The target is a ferredoxin from Cyanobacteriota, a member of a family of small iron-sulfur proteins that carry electrons. The site is a short helix with a largely hydrophobic face, flanked by loops and a lysine-rich C-terminal tail.

The target sequence, which may be one domain of the protein, is: MPTIKFVKEDAEVTAADGANLRQKAIDNGVDIYTFTGKMMNCGGYGQCALCVVEIAEGLENLSPRTAVEEKKLKKRPSNCRLACQTLVNGPISVVTKPKKKK

The starting design is a helical minibinder of 64 residues: GPDWDWFVERMEDLMEDVEDNGPRDAPRQFARVAREIRRRGIRSRRIIRMHRRMFREFRRQFLN

Co-folded model of the target and the binder:
Amino acid sequence: MPTIKFVKEDAEVTAADGANLRQKAIDNGVDIYTFTGKMMNCGGYGQCALCVVEIAEGLENLSPRTAVEEKKLKKRPSNCRLACQTLVNGPISVVTKPKKKK
Amino acid sequence: GPDWDWFVERMEDLMEDVEDNGPRDAPRQFARVAREIRRRGIRSRRIIRMHRRMFREFRRQFLN
Repeated sequence: MPTIKFVKEDAEVTAADGANLRQKAIDNGVDIYTFTGKMMNCGGYGQCALCVVEIAEGLENLSPRTAVEEKKLKKRPSNCRLACQTLVNGPISVVTKPKKKK
Repeated sequence: GPDWDWFVERMEDLMEDVEDNGPRDAPRQFARVAREIRRRGIRSRRIIRMHRRMFREFRRQFLN
């Protein structure tokens, strides 16, 4: 079963193939939202555009980027994903709450 | 819409500054965002109420 490593939280979570990254983080107590993300995600039906993560390892083990991701992540490095749009099919390492700037 | 996206970006920038420099200057930054909302003519009740709610919650969590 794939292992999801959350680098900042020093946590590992096992997941079945096709597991939704956002859901696995939430189910295992990993906080993927900034203060802004928590406030605005709870206040509206955002497309989880505030659930940005950086994939440090295993980018090839993820479902393809969606059209929403292509639009919302234009200004971010190519290894960034929206956790709500990301299905995990192999081992990965994830950096939560990446800064927008270097 | 574009006003909402603008607002999200302003608040994300604010919180990056808090992460880098601590929370004590944040009230001034919240006030600056409020002035920018007015200057841009943004009348969205959703944005205005969220800004106010975020400042209240920020104070509770970070400023006591």

At the outset, the binder's first and third helices gather around the target's Phe35, Thr36, Met39 and Met40, while acidic residues on the first helix meet Lys99 and Lys100 in the target's tail. Every structure and every effect on binding described here comes from a prediction model, and none is measured. Each trial makes a mutation in the working design, the best so far, and compares the result with it.

With leucine in place of Phe58, the design is predicted to be a far inferior binder. The original ring, on the third helix, lies against the target's Phe35, and with leucine the model cannot place the binder reliably. Leucine is also hydrophobic, so the position probably needs the size or flat face of an aromatic ring.

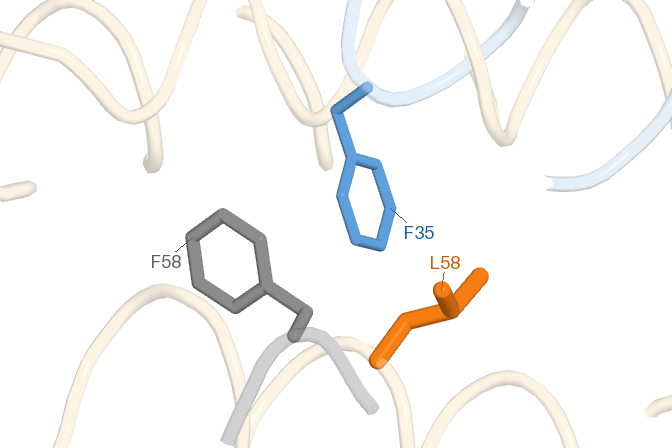
Leucine in place of Phe58, laid onto the earlier design's pose beside the target's Phe35, with the old side chain gray, the new one orange and target residues blue. Here and below, any dashes link polar atoms that lie close in one sampled model; the text counts only contacts that most of the models share.

Aspartate in place of Glu12 leaves predicted binding about where it was. Both acids rest against the target's Thr36, so this first-helix contact survives a shorter side chain. Elsewhere, the binder's Glu9 gains a backbone hydrogen bond with the target's Lys100, and its Arg53 loses touch with the target's Met39. The working design keeps glutamate.

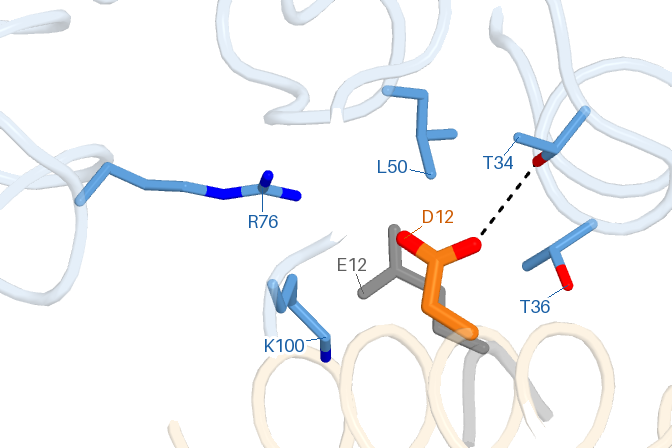
Aspartate in place of Glu12, with the target's Thr34, Thr36, Leu50, Arg76 and Lys100.

Next comes histidine in place of Met11, and the computed verdict is neutral. The hydrogen bond from this position to the target's Thr36 involves backbone and persists. Histidine adds a contact with the target's Met40, but the binder's Glu12 slips off Thr36, and the mutation is not retained.

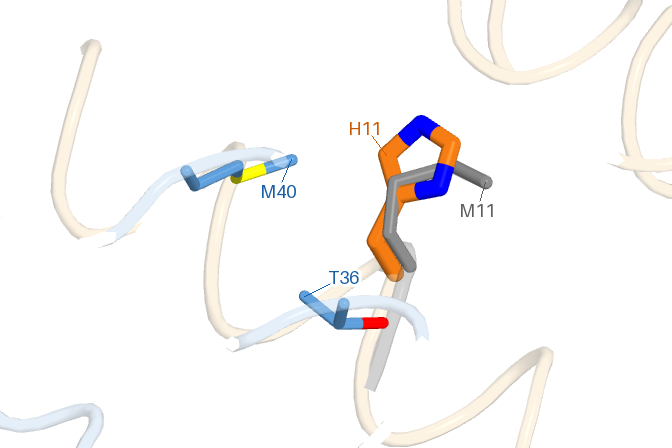
Histidine in place of Met11, with the target's Thr36 and Met40.

With lysine in place of Glu12, binding holds steady in the model. The side chain leaves the target's Thr36, hydrogen-bonds to the backbone of its Ala49 and lies along its Leu50 and Lys100. It also brings a positive charge near the target's Arg76, and the binder's Glu9 no longer leans on Lys100. These gains and costs may cancel, and glutamate stays.

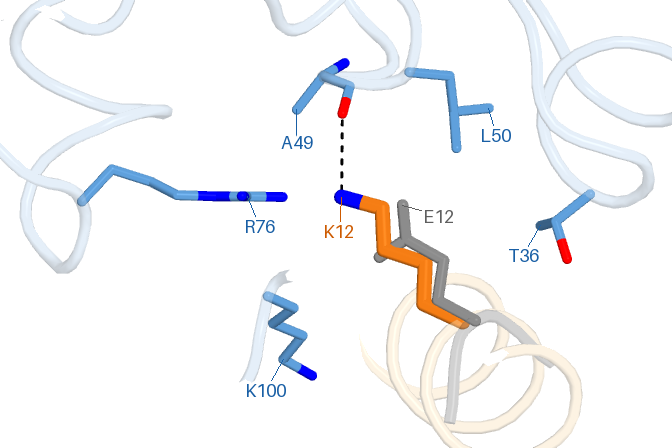
Lysine in place of Glu12, with the target's Thr36, Ala49, Leu50, Arg76 and Lys100.

The variant with lysine in place of Arg53 comes out roughly level in predicted affinity. Either residue reaches from the third helix to the target's Met39, presumably using the hydrocarbon stretch that both side chains offer. The working design is unchanged.

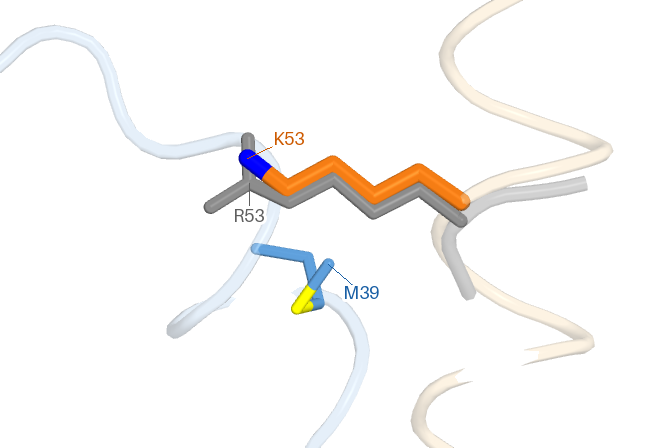
Lysine in place of Arg53, with the target's Met39.

Installing phenylalanine in place of Gln61 is expected to make an inferior binder. Glutamine, near the end of the third helix, touches the target's Phe35, whereas the new ring finds no lasting contact with the target. An aromatic residue near another does not guarantee that the two can stack. Glutamine is kept.

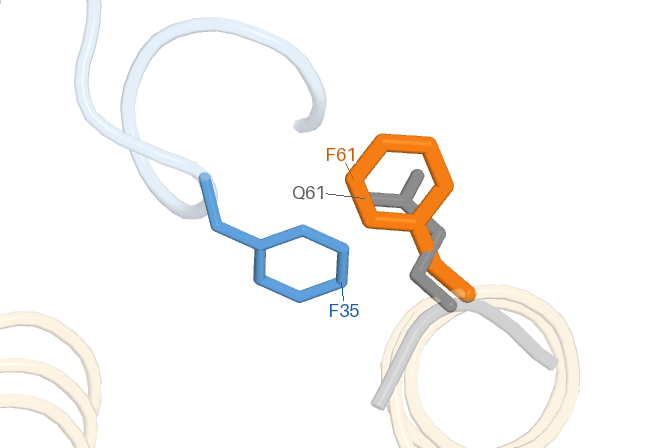
Phenylalanine in place of Gln61, with the target's Phe35.

Tryptophan in place of Met50 pushes predicted binding sharply downward. The flexible methionine on the third helix nestles against the target's Met39 and Met40, but the variant yields no trustworthy complex. A rigid double ring is probably too bulky for that space, and the mutation is dropped.

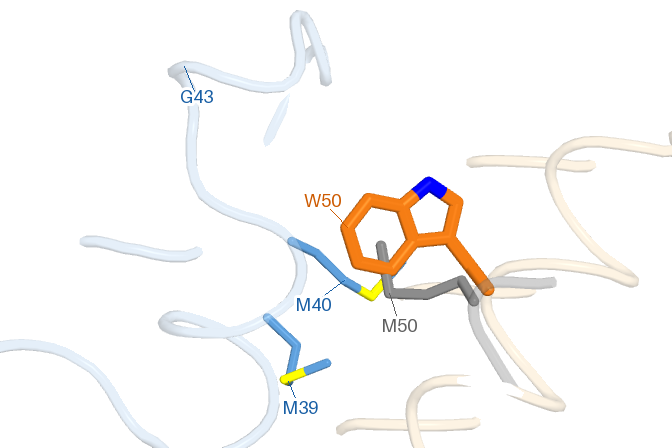
Tryptophan in place of Met50, with the target's Met39, Met40 and Gly43.

For aspartate in place of Met54, the modelled verdict is a large loss. This methionine sits in the middle of the interface, touching the target's Phe35, Thr36, Met39 and Met40. With aspartate, the binder's placement becomes uncertain. The likely cause is the cost of stripping water from a charged group in such nonpolar surroundings, so methionine remains.

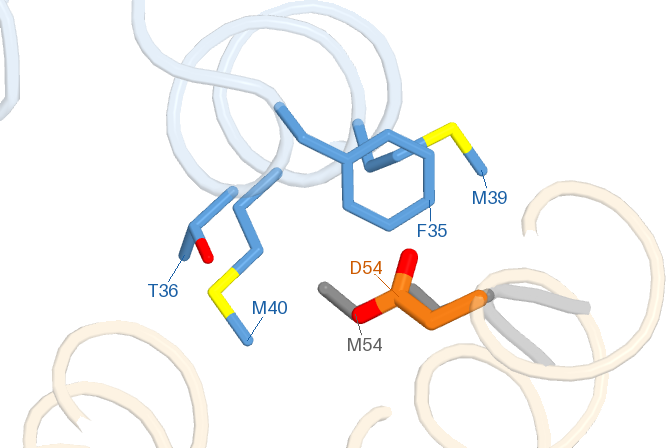
Aspartate in place of Met54, laid onto the earlier design's pose, with the target's Phe35, Thr36, Met39 and Met40.

When serine is tried in place of Met11, modelled binding scarcely moves. The backbone hydrogen bond to the target's Thr36 again survives, which may explain why such different side chains are tolerated here. The binder's Glu12 gains a salt bridge with the target's Arg76, while its Glu9 stops resting on the target's Lys100. Serine is not carried forward.

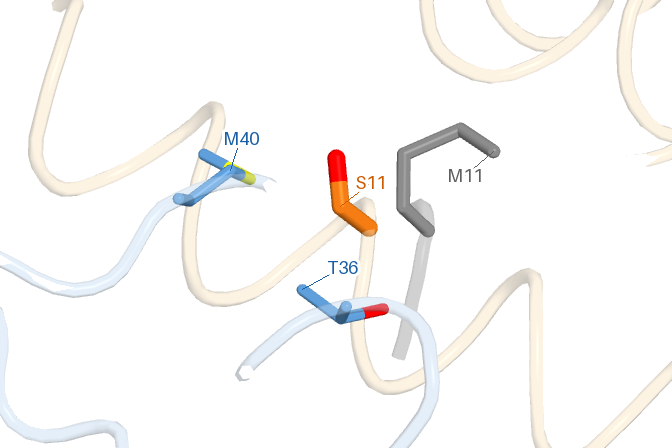
Serine in place of Met11, with the target's Thr36 and Met40.

Serine in place of Met54 gives near parity in predicted affinity. It only grazes the target's Phe35, Met39 and Met40, and the binder's Val8 also loses its contact with Met40. The contacts do not explain why this costs so little. Still, the contrast with aspartate suggests that charge, more than lost bulk, is the trouble at this position. The working design keeps methionine.

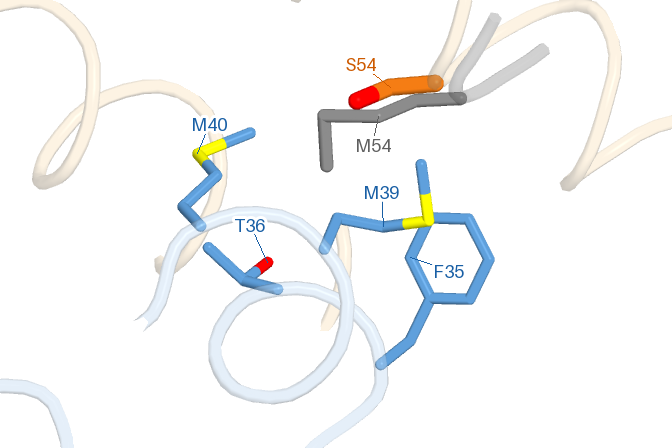
Serine in place of Met54, with the target's Phe35, Thr36, Met39 and Met40.

With tryptophan in place of Met15, the model predicts a superior binder. Methionine on the first helix touches only the target's Phe35, while the broad indole ring covers Thr34 as well. The binder's Glu12 also forms a salt bridge with the target's Arg76. That bridge brings no overall gain in the variant with serine at position 11, so the wider coverage is the likelier explanation. Trp15 enters the working design.

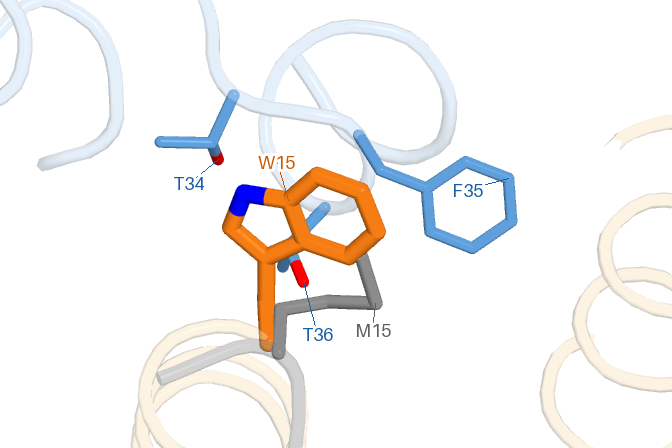
Tryptophan in place of Met15, with the target's Thr34, Phe35 and Thr36.

Alanine in place of Val8 moves predicted binding upward. In the working design, valine touches the target's Met40 and Leu50, and alanine keeps only Met40. Farther along the first helix, however, Met11 now settles against the target's Thr36, and Glu12 trades its salt bridge with the target's Arg76 for close contact and a hydrogen bond with Thr34. The smaller side chain may let the helix seat more closely, and alanine also favors helices more than branched valine does. Ala8 is carried forward with Trp15.

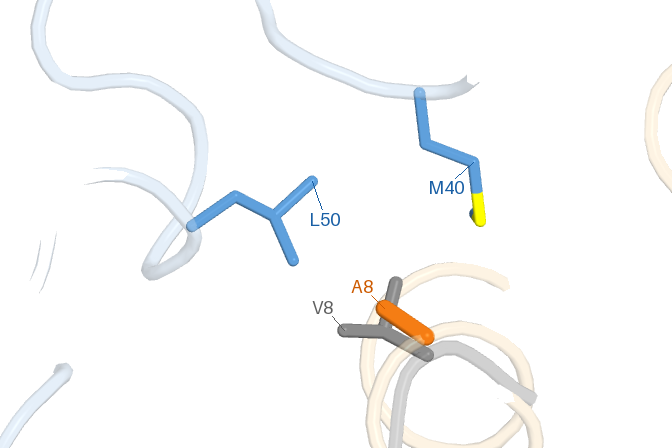
Alanine in place of Val8, with the target's Met40 and Leu50.

The next trial puts leucine in place of Phe7, and the computed verdict is a gain. Both side chains lie against the target's Met40. With leucine, the binder's Ala8 reaches the target's Leu50, while its Met11 gives up a contact with Met40. Trimming the ring may allow a better fit along the first helix, though the shifts are too small to be sure. Leu7 joins the working design.

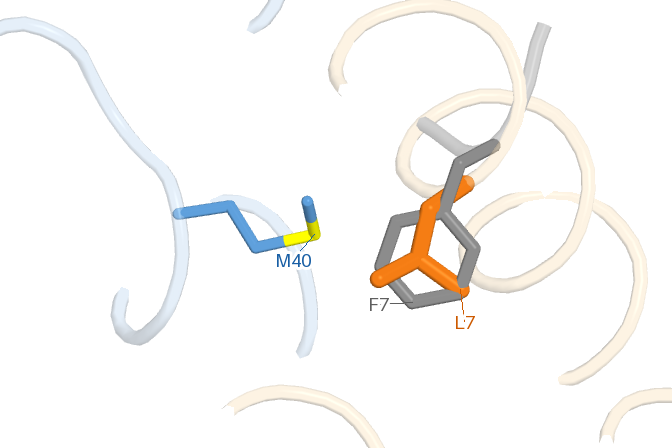
Leucine in place of Phe7, with the target's Met40.

With arginine in place of Gln61, binding drops steeply in the model. By now glutamine only brushes the target's Phe35, yet arginine leaves the model without a dependable arrangement of the two chains. Losing so faint a contact hardly explains that. Both arginine and phenylalanine are larger than glutamine, so bulk may be unwelcome here, and the added positive charge may also suit this lysine-rich target poorly. Glutamine stays.

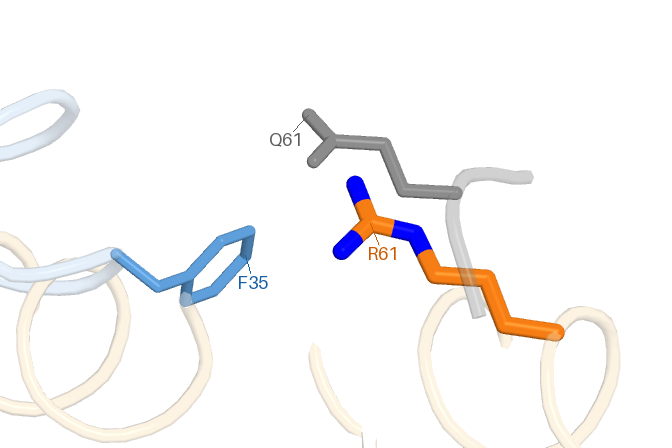
Arginine in place of Gln61, laid onto the earlier design's pose, with the target's Phe35.

The variant with aspartate in place of Glu9 has about the same predicted affinity as the working design. Glutamate now makes only a glancing contact with the target's Lys100, whereas aspartate forms a salt bridge with it. An exposed ion pair competes with water and often adds little, which may be the case here. The mutation is not adopted.

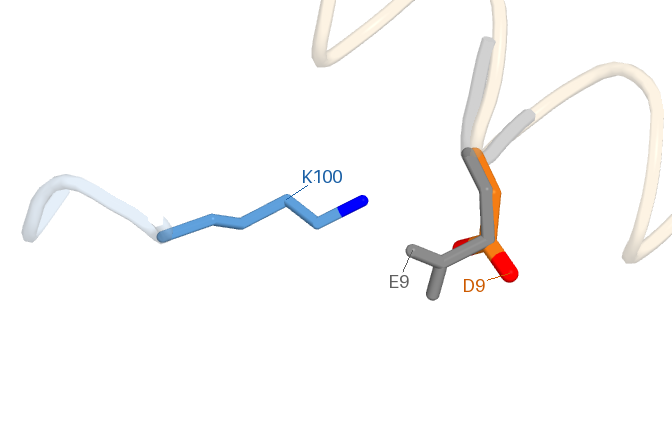
Aspartate in place of Glu9, with the target's Lys100.

With tyrosine in place of Phe62, the design is expected to be an equivalent binder. Either ring, at the end of the third helix, rests on the target's Phe35, and the added hydroxyl finds no new partner on the target. Phenylalanine is retained.

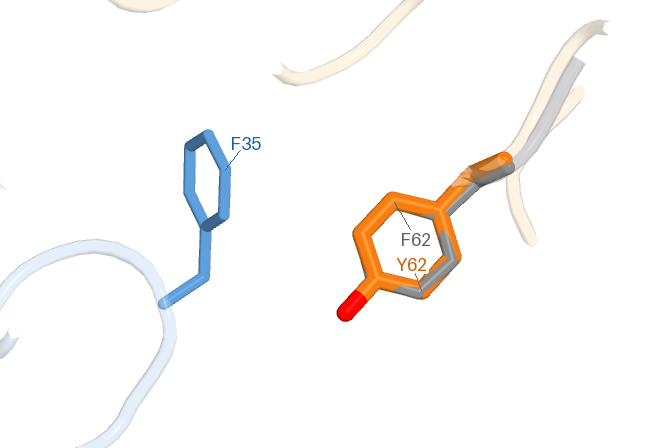
Tyrosine in place of Phe62, with the target's Phe35.

Aspartate in place of Glu16 lowers predicted binding. Glutamate extends from the first helix along the target's Lys99 and Lys100 and hydrogen-bonds to the backbone of Lys100. Aspartate loses that bond and only skims the lysines. Since the charge is the same, reach appears to be what matters, and glutamate remains.

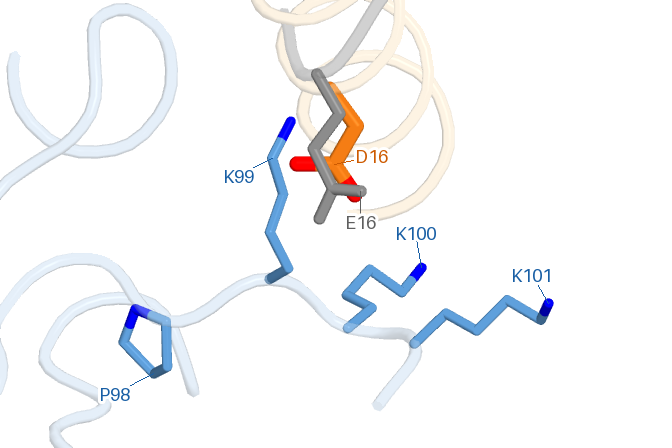
Aspartate in place of Glu16, with the target's Pro98, Lys99, Lys100 and Lys101.

The best design overall carries leucine in place of Phe7, alanine in place of Val8 and tryptophan in place of Met15, all on the first helix. It is predicted to bind far better than the starting design, and its interface is modelled with confidence.

Its sequence is: GPDWDWLAERMEDLWEDVEDNGPRDAPRQFARVAREIRRRGIRSRRIIRMHRRMFREFRRQFLN

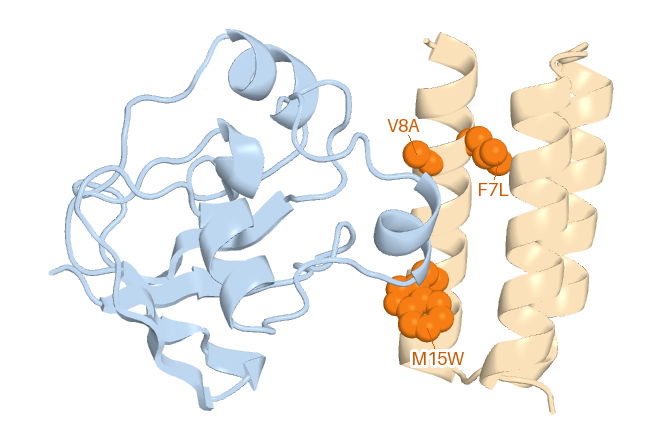
The whole final complex, with the target pale blue, the binder pale orange and the side chains that differ from the start as orange spheres.

Against this target, the predictions favor a well-fitted hydrophobic cover for Phe35, Met39 and Met40. Around the target's Phe35, they favor tryptophan at binder position 15, an aromatic ring at 58 and either phenylalanine or tyrosine at 62. Around the target's methionines, they favor modest side chains: leucine at binder position 7, alanine at 8, flexible methionine at 50 and an uncharged residue at 54. Binder positions 11 and 12 contact the target's Thr36 but tolerate varied side chains, at least in the starting design.

Toward the target's tail, the predictions favor the full length of glutamate at binder position 16, and the final design also pairs its Asp13 and Asp20 with the target's Lys100 and Lys99. The mutations they warn against are leucine at 58, tryptophan at 50, aspartate at 54 or 16, and phenylalanine or arginine at 61.